The target is a pyridoxamine 5'-phosphate oxidase family protein from Phyllobacteriaceae.

Target sequence: MANLATVNRDSGPRNAPVWFIWEEGTLWLLGSSDGSAVKHLERDPRCAVEIVHFDNDAGILLHLGLRGSATIEPMSSDRFKRLLHKYLGPQESWNQWFIDNVAQIDHPDGRMIRL

Starting minibinder: GLTRRERRRARRALEAFRRAVLADPGLTTEEQLRVILRLMRRHGVRNRRVIRQVRRAAREAPDPGRFFIEVQIFFFMFIYGFPSN

Backbone model:
């Protein structure tokens, strides 16, 4: 998961873990229209993101930090399915509920946060 | 689809669950299950299909990390992923 820092109405910092996918030079974060991160970014697009990769068995700890201005876009069904593959693995490993429901996804209140 | 109030309740339960598990990474799957079920009751998430699928995920997940991931995706799809009617 990525840790997303946004600017609250009172100019104080807020952070939250969010799901992400990196595609073609763009960082996409998963949000929702009623989520605080999206509400903050619609008011003030400034943000910072840190992505940590930790593999204790391999002795790996990596950090990637990004700062910038985010834009908010409607959810993409194709990108959401790619997020599912990233986090759940190959579709044959999915709990049956996800298999049964992935084709019915409509994301009217899902959002993509673009960096 | 869910009403606006139902969506807010489920989202608050999910956010509280995420915070609780990230604050205590040693939780077992059964402990995580108790946490999400308690938070669902606290926040008024009473949907039987949701309860059944959370319990199913706890039975079938091979480890607590997989359960954590599945609950979060399930809740996101439950809240935001179905067509409005």
């Amino acid at each position: 998961m990525a840790n997303l820092a946004t600017v609250n109405r009172d100019s104080g910092p807020r952070n939250a873990p969010v799901w992400f996918i990196w595609e073609e030079g763009t960082l996409w974060l998963l949000g929702s229209s009623d989520g605080s991160a999206v509400k903050h970014l619609e008011r003030d697009p400034r943000c910072a993101v840190e992505i940590v990769h930790f593999d204790n068995d391999a002795g790996i700890l990596l950090h990637l930090g990004l700062r910038g201005s985010a834009t908010i876009e409607p959810m993409s069904s194709d990108r959401f399915k790619r997020l599912l593959h990233k986090y759940l693995g190959p579709q044959e490993s999915w709990n049956q509920w996800f298999i049964d429901n992935v084709a019915q996804i409509d994301h009217p209140d899902g959002r993509m946060i673009r960096l | 689809g869910l009403t606006r109030r139902e969506r807010r309740r489920a989202r608050r339960a999910l956010e509280a669950f995420r915070r609780a598990v990230l604050a205590d990474p040693g939780l077992t799957t059964e402990e995580q299950l108790r946490v999400i079920l308690r938070l669902m009751r606290r926040h008024g998430v009473r949907n039987r299909r949701v309860i059944r699928q959370v319990r199913r995920a706890a039975r079938e997940a091979p480890d607590p990390g997989r359960f954590f991931i599945e609950v979060q995706i399930f809740f996101f799809m439950f809240i935001y992923g179905f067509p409005s009617n």

All structures and binding outcomes here are computed predictions, not measurements.

## Design 1

Is mutating binder tyrosine 80 to arginine tolerated without loss of predicted affinity?

Prediction: No, much of it is lost. Tyr80, on helix 4, hydrogen bonds to target Ser32 and Asp34 and rests against Asp109. With arginine, no reliable binding arrangement emerges. Its charge should suit this acidic patch, so its shape may be the problem.

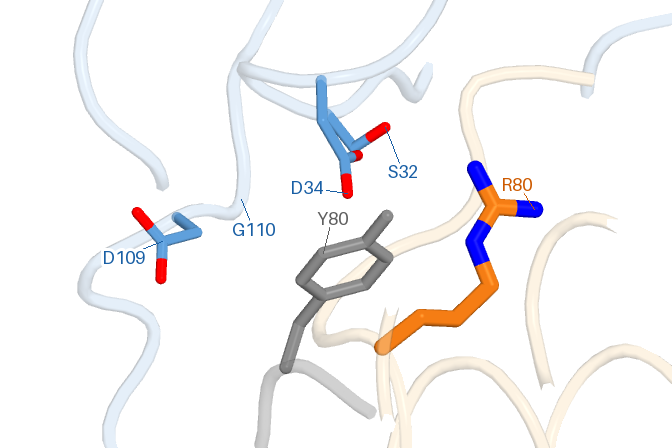
Binder tyrosine 80 (gray) to arginine (orange), with target Ser32, Asp34 and Asp109 (blue). In every panel, a dashed line is a polar contact in that particular model; a bond that most other predictions lack is treated as absent in the text.

## Design 2

Would mutating glutamine 53 to threonine and phenylalanine 76 to asparagine give a better predicted binder?

Prediction: No, a far worse one, with no dependable placement. Binder Gln53, on helix 3, lies against target Trp97, while binder Phe76, on helix 4, meets target Leu30, Met75 and Phe80. A small polar asparagine probably suits that greasy pocket poorly, though either mutation could be responsible.

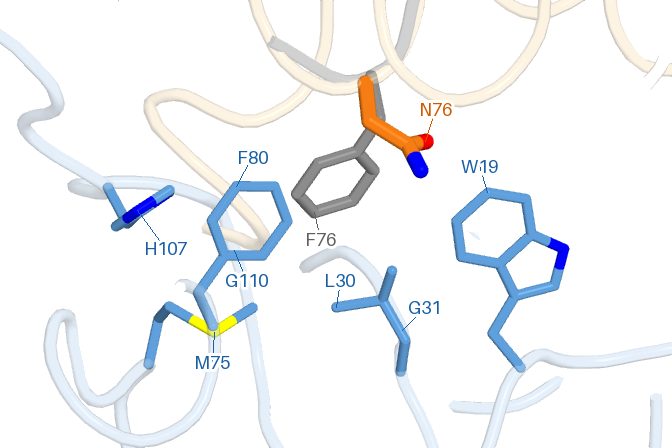
Phenylalanine 76 to asparagine, with target Leu30, Met75 and Phe80.

## Design 3

Could arginine 7 to lysine and methionine 77 to tyrosine boost the binder's predicted affinity?

Prediction: No, they likely reduce it sharply, and the complex becomes uncertain. Binder Arg7, on helix 1, forms a salt bridge with target Asp109. Binder Met77, on helix 4, nestles among target Phe80, Leu84, Trp97, Phe98, Asn101 and Ile105. Lysine keeps the charge, so a rigid tyrosine in that crowded pocket is the likelier cause, but neither is tested alone.

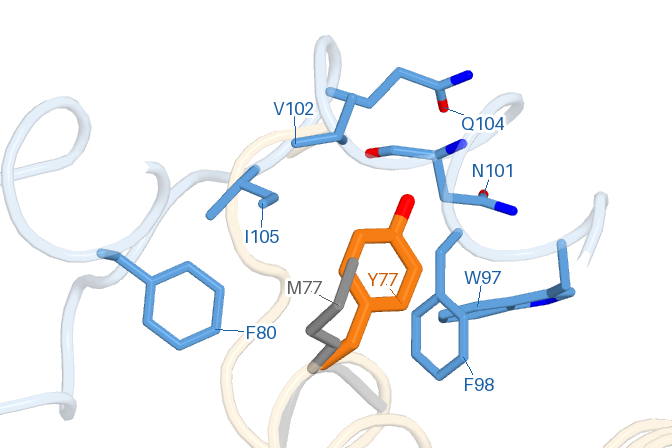
Methionine 77 to tyrosine, with target Phe80, Trp97 and Phe98.

## Design 4

Is binder isoleucine 73 to alanine tolerated without loss of predicted affinity?

Prediction: Yes, and it even improves greatly. Ile73, on helix 4, touches target Trp19, Leu84, Leu88 and Phe98, and alanine keeps all but Leu84. Binder Gln72 gains a hydrogen bond to target Trp19, and binder Arg18 gains one to the backbone of target Pro17, although some other contacts disappear. The smaller side chain may let the helix settle more comfortably. This becomes the best design so far.

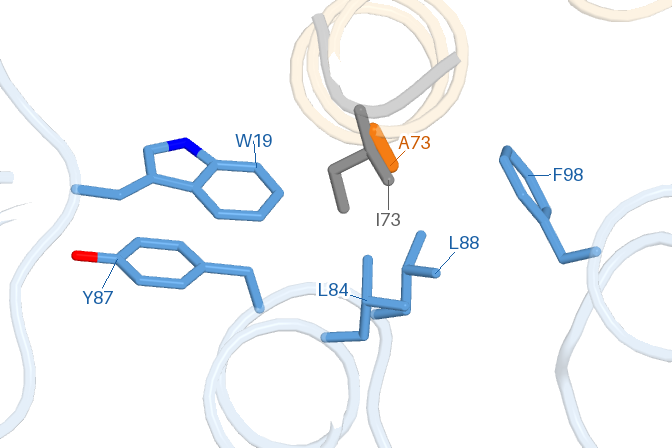
Isoleucine 73 to alanine, with target Trp19, Leu84, Leu88 and Phe98.

## Design 5

Would glutamine 72 to valine give a better predicted binder than the best design so far?

Prediction: No, a far worse one. Binder Gln72, on helix 4, touches target Met1 and Trp19 and hydrogen bonds to the latter. Valine still touches Trp19 but is shorter and has no polar group, so the missing bond and reach plausibly explain the drop.

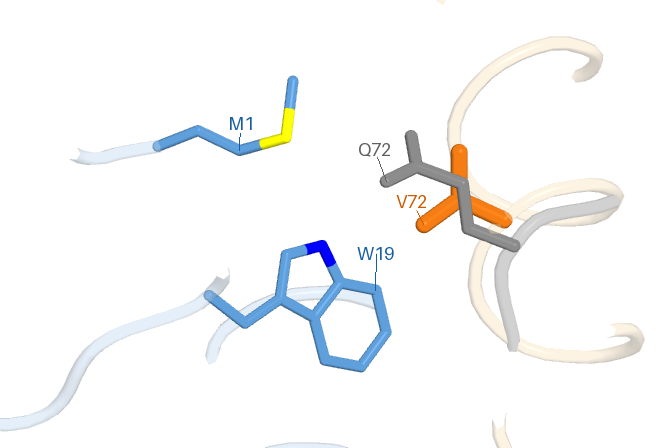
Glutamine 72 to valine, with target Met1 and Trp19.

## Design 6

Could phenylalanine 76 to tryptophan boost the binder's predicted affinity?

Prediction: No, it likely reduces it. Both rings contact target Trp19, Leu30 and Phe80, so the contacts do not explain the loss. The pocket may simply fit the smaller ring better.

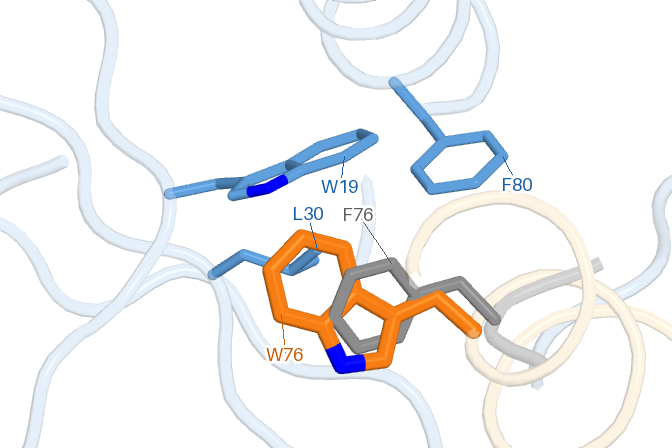
Phenylalanine 76 to tryptophan, with target Trp19, Leu30 and Phe80.

## Design 7

Is binder alanine 73 to glutamine tolerated without loss of predicted affinity?

Prediction: No, it falls steeply. Alanine sits against target Trp19, Leu88 and Phe98, whereas the glutamine design cannot be placed reliably. A longer, polar side chain probably crowds this hydrophobic spot and buries an unpaired amide.

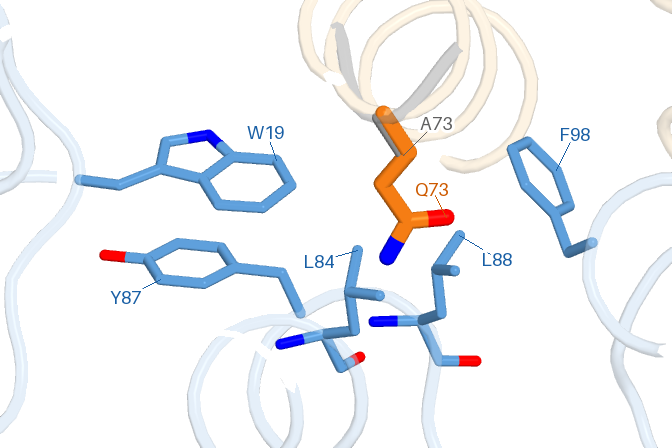
Alanine 73 to glutamine, with target Trp19, Leu88 and Phe98.

## Design 8

Would alanine 73 to tyrosine plus phenylalanine 82 to serine give a better predicted binder?

Prediction: No, a much worse one, with no convincing bound structure. Tyrosine may overfill the space beside target Trp19, Leu88 and Phe98. Serine removes the ring that the binder's final loop lays against target Trp97, Asn101 and Ile105. The two effects cannot be separated.

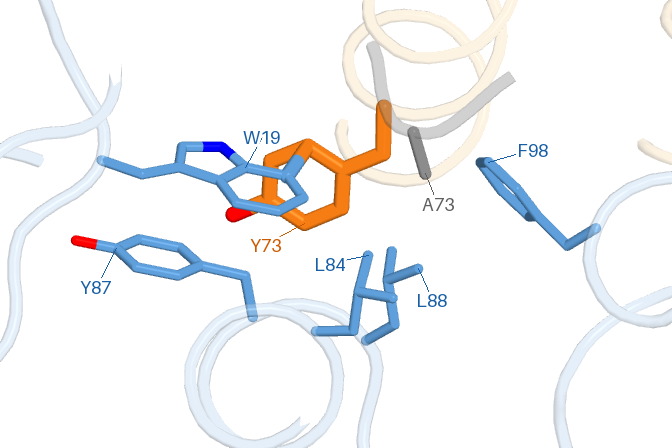
Alanine 73 to tyrosine, with target Trp19, Leu88 and Phe98.

## Design 9

Could arginine 66 to threonine strengthen the binder's predicted hold on the target?

Prediction: No, it likely weakens it greatly. Binder Arg66, on helix 4, lies against target Leu88 and hydrogen bonds to the backbone of Leu88 and Ser93. Threonine is probably too short to make those bonds, and the binder's position becomes uncertain.

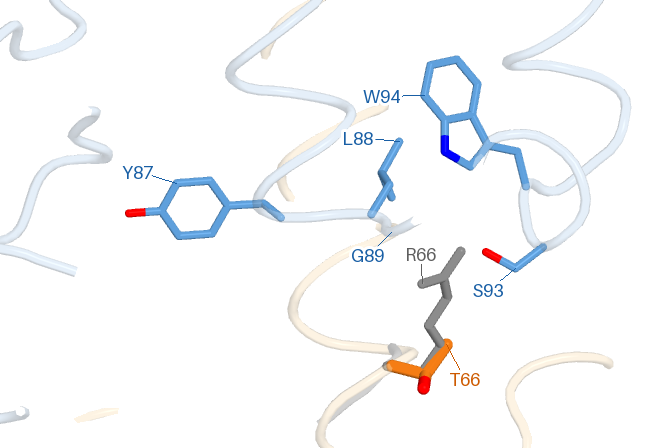
Arginine 66 to threonine, with target Leu88 and Ser93.

## Design 10

Does the binder tolerate arginine 8 to histidine and alanine 73 to methionine without loss of predicted affinity?

Prediction: No, affinity is expected to fall. Binder Arg8, on helix 1, only grazes target Asp34, and histidine makes no lasting contact. Met73 adds target Leu83, Leu84 and Tyr87 but loses Leu88, and the hydrogen bonds from binder Arg18 and Gln72 vanish. Bulk at 73 may shift the helix, though a histidine effect is not excluded.

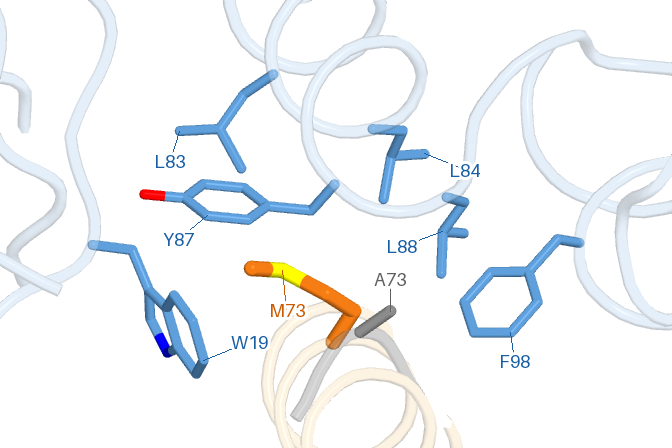
Alanine 73 to methionine, with target Trp19, Leu83, Leu84 and Tyr87.

## Design 11

Would arginine 18 to isoleucine give a better predicted binder?

Prediction: Yes, a better one. This helix 1 position trades a hydrogen bond to the backbone of target Pro17 for nonpolar contact with Met1 and Pro17. Binder Tyr80 also picks up target Gly31. Isoleucine may fit this patch better than arginine's broad charged tip. It joins Ala73 in the best design so far.

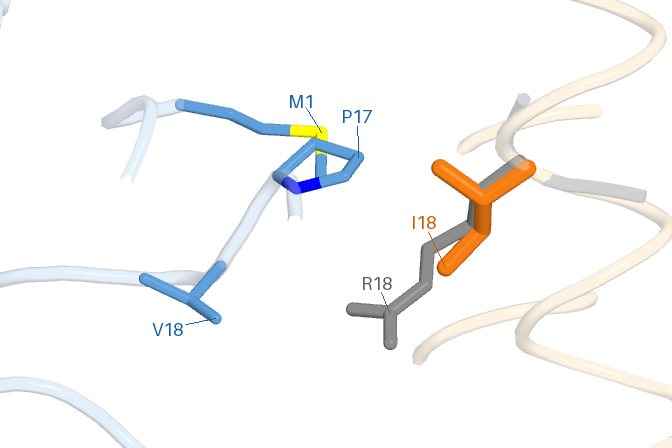
Arginine 18 to isoleucine, with target Met1 and Pro17.

## Design 12

Could arginine 66 to leucine boost the binder's predicted affinity?

Prediction: No, it likely cuts it severely, leaving no trustworthy complex. Leucine could offer nonpolar contact to target Leu88, but its side chain cannot hydrogen bond to the backbone there or at Ser93. As with threonine, losing those bonds is the probable cause.

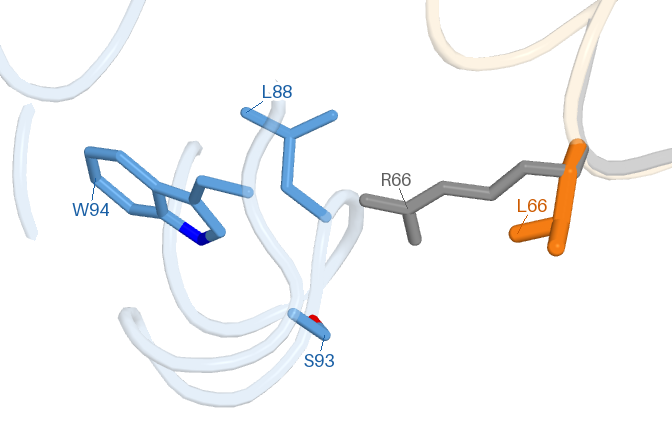
Arginine 66 to leucine, with target Leu88 and Ser93.

## Design 13

Does the binder tolerate glutamate 15 to arginine and glycine 81 to valine without loss of predicted affinity?

Prediction: No, the loss is large. On helix 1, Glu15 brushes target Gly35, and arginine only skims Ala16, Pro17 and Ser36. In the binder's final loop, Val81 keeps the backbone hydrogen bond to target Asp106 and adds contacts with Phe80, Ile105 and His107. However, binder Tyr80 loses its backbone bond to target His107. Valine may strain a turn that suits glycine, but the pairing leaves this unproven.

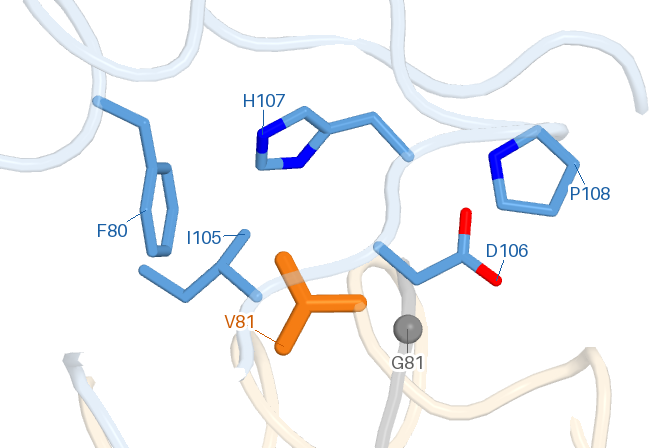
Glycine 81 to valine, with target Ile105, Asp106 and His107.

## Design 14

Would alanine 57 to leucine and isoleucine 69 to methionine give a better predicted binder?

Prediction: Yes, a better one. On binder helix 3, Ala57 has no stable partner, whereas leucine reaches target Asn95 and Phe98. On helix 4, position 69 keeps target Tyr87 and swaps Leu88 for Trp19. Either or both may help by covering aromatic surface, and both are carried into the best design so far.

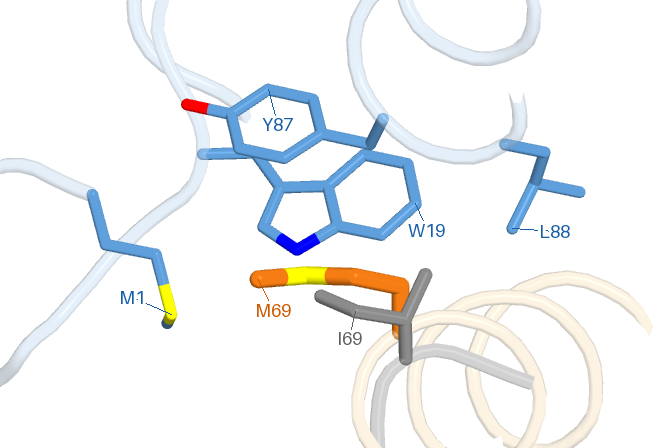
Isoleucine 69 to methionine, with target Trp19, Tyr87 and Leu88.

## Design 15

Could tyrosine 80 to aspartate boost the binder's predicted affinity?

Prediction: No, it likely stays level. Aspartate keeps the hydrogen bond to target Ser32 and the backbone bond to Asp109, adds one to Gly110, and loses Asp34. Binder Arg11 also loses its salt bridge to target Asp34. The ring appears dispensable, and since aspartate fares much better than arginine near these acids, simple charge matching does not explain this position. Tyrosine stays.

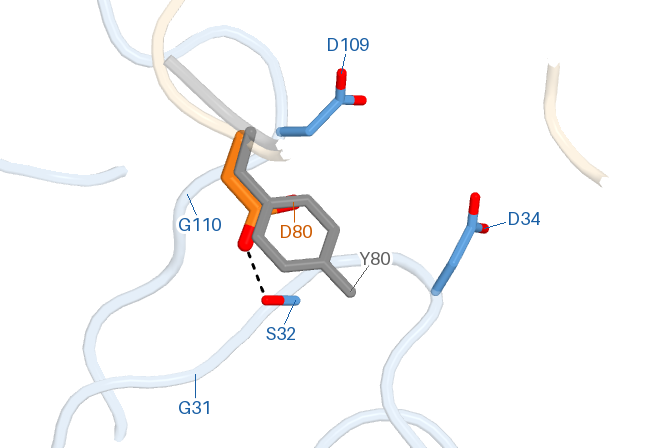
Tyrosine 80 to aspartate, with target Ser32, Asp34, Asp109 and Gly110.

## Design 16

Is binder isoleucine 18 to lysine tolerated without loss of predicted affinity?

Prediction: Yes, with affinity expected to be about unchanged. Isoleucine rests on target Pro17, while lysine hydrogen bonds to its backbone, as arginine does. Nonpolar contact alone therefore seems not to explain isoleucine's advantage over arginine. Isoleucine stays.

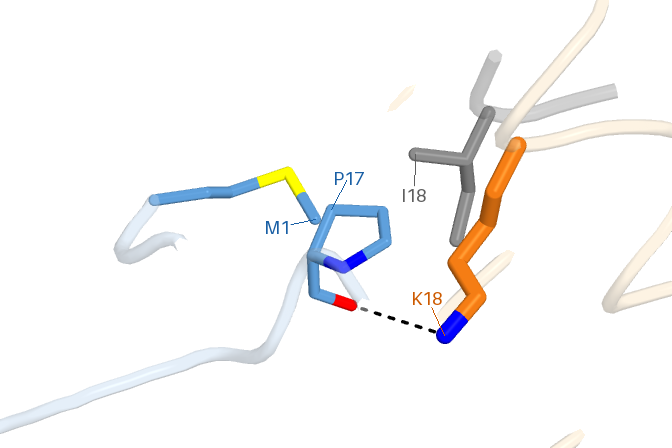
Isoleucine 18 to lysine, with target Met1 and Pro17.

## What the target wants

The best design overall is design 14, predicted to bind far better than the start. It combines arginine 18 to isoleucine, alanine 57 to leucine, isoleucine 69 to methionine and isoleucine 73 to alanine.

Final sequence: GLTRRERRRARRALEAFIRAVLADPGLTTEEQLRVILRLMRRHGVRNRRVIRQVRRLAREAPDPGRFFMEVQAFFFMFIYGFPSN

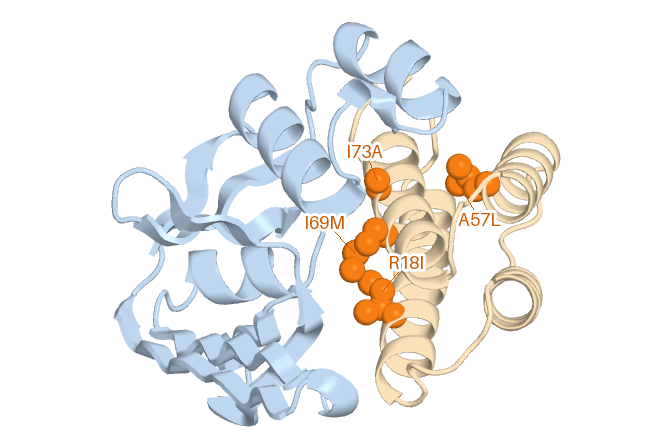
The final complex, with the target pale blue, the binder pale orange and side chains that differ from the start as orange spheres.

The predictions favor a binder whose helix 4 fits closely against the hydrophobic surface around target Trp19, Phe80, Leu88 and Phe98. On the binder, that means a small alanine at 73, phenylalanine at 76 and probably a flexible methionine at 77, supported by the Leu57 and Met69 pair. They also favor two polar anchors: binder Arg66 for the target backbone at Leu88 and Ser93, and binder Gln72 for target Trp19.

Binder position 18 accepts isoleucine or lysine, and position 80 tyrosine or aspartate, with arginine less favorable at both. The predictions argue against adding bulk at 73, enlarging the ring at 76 or removing either anchor. Less certainly, they favor keeping Gly81 and Phe82 in the binder's final loop.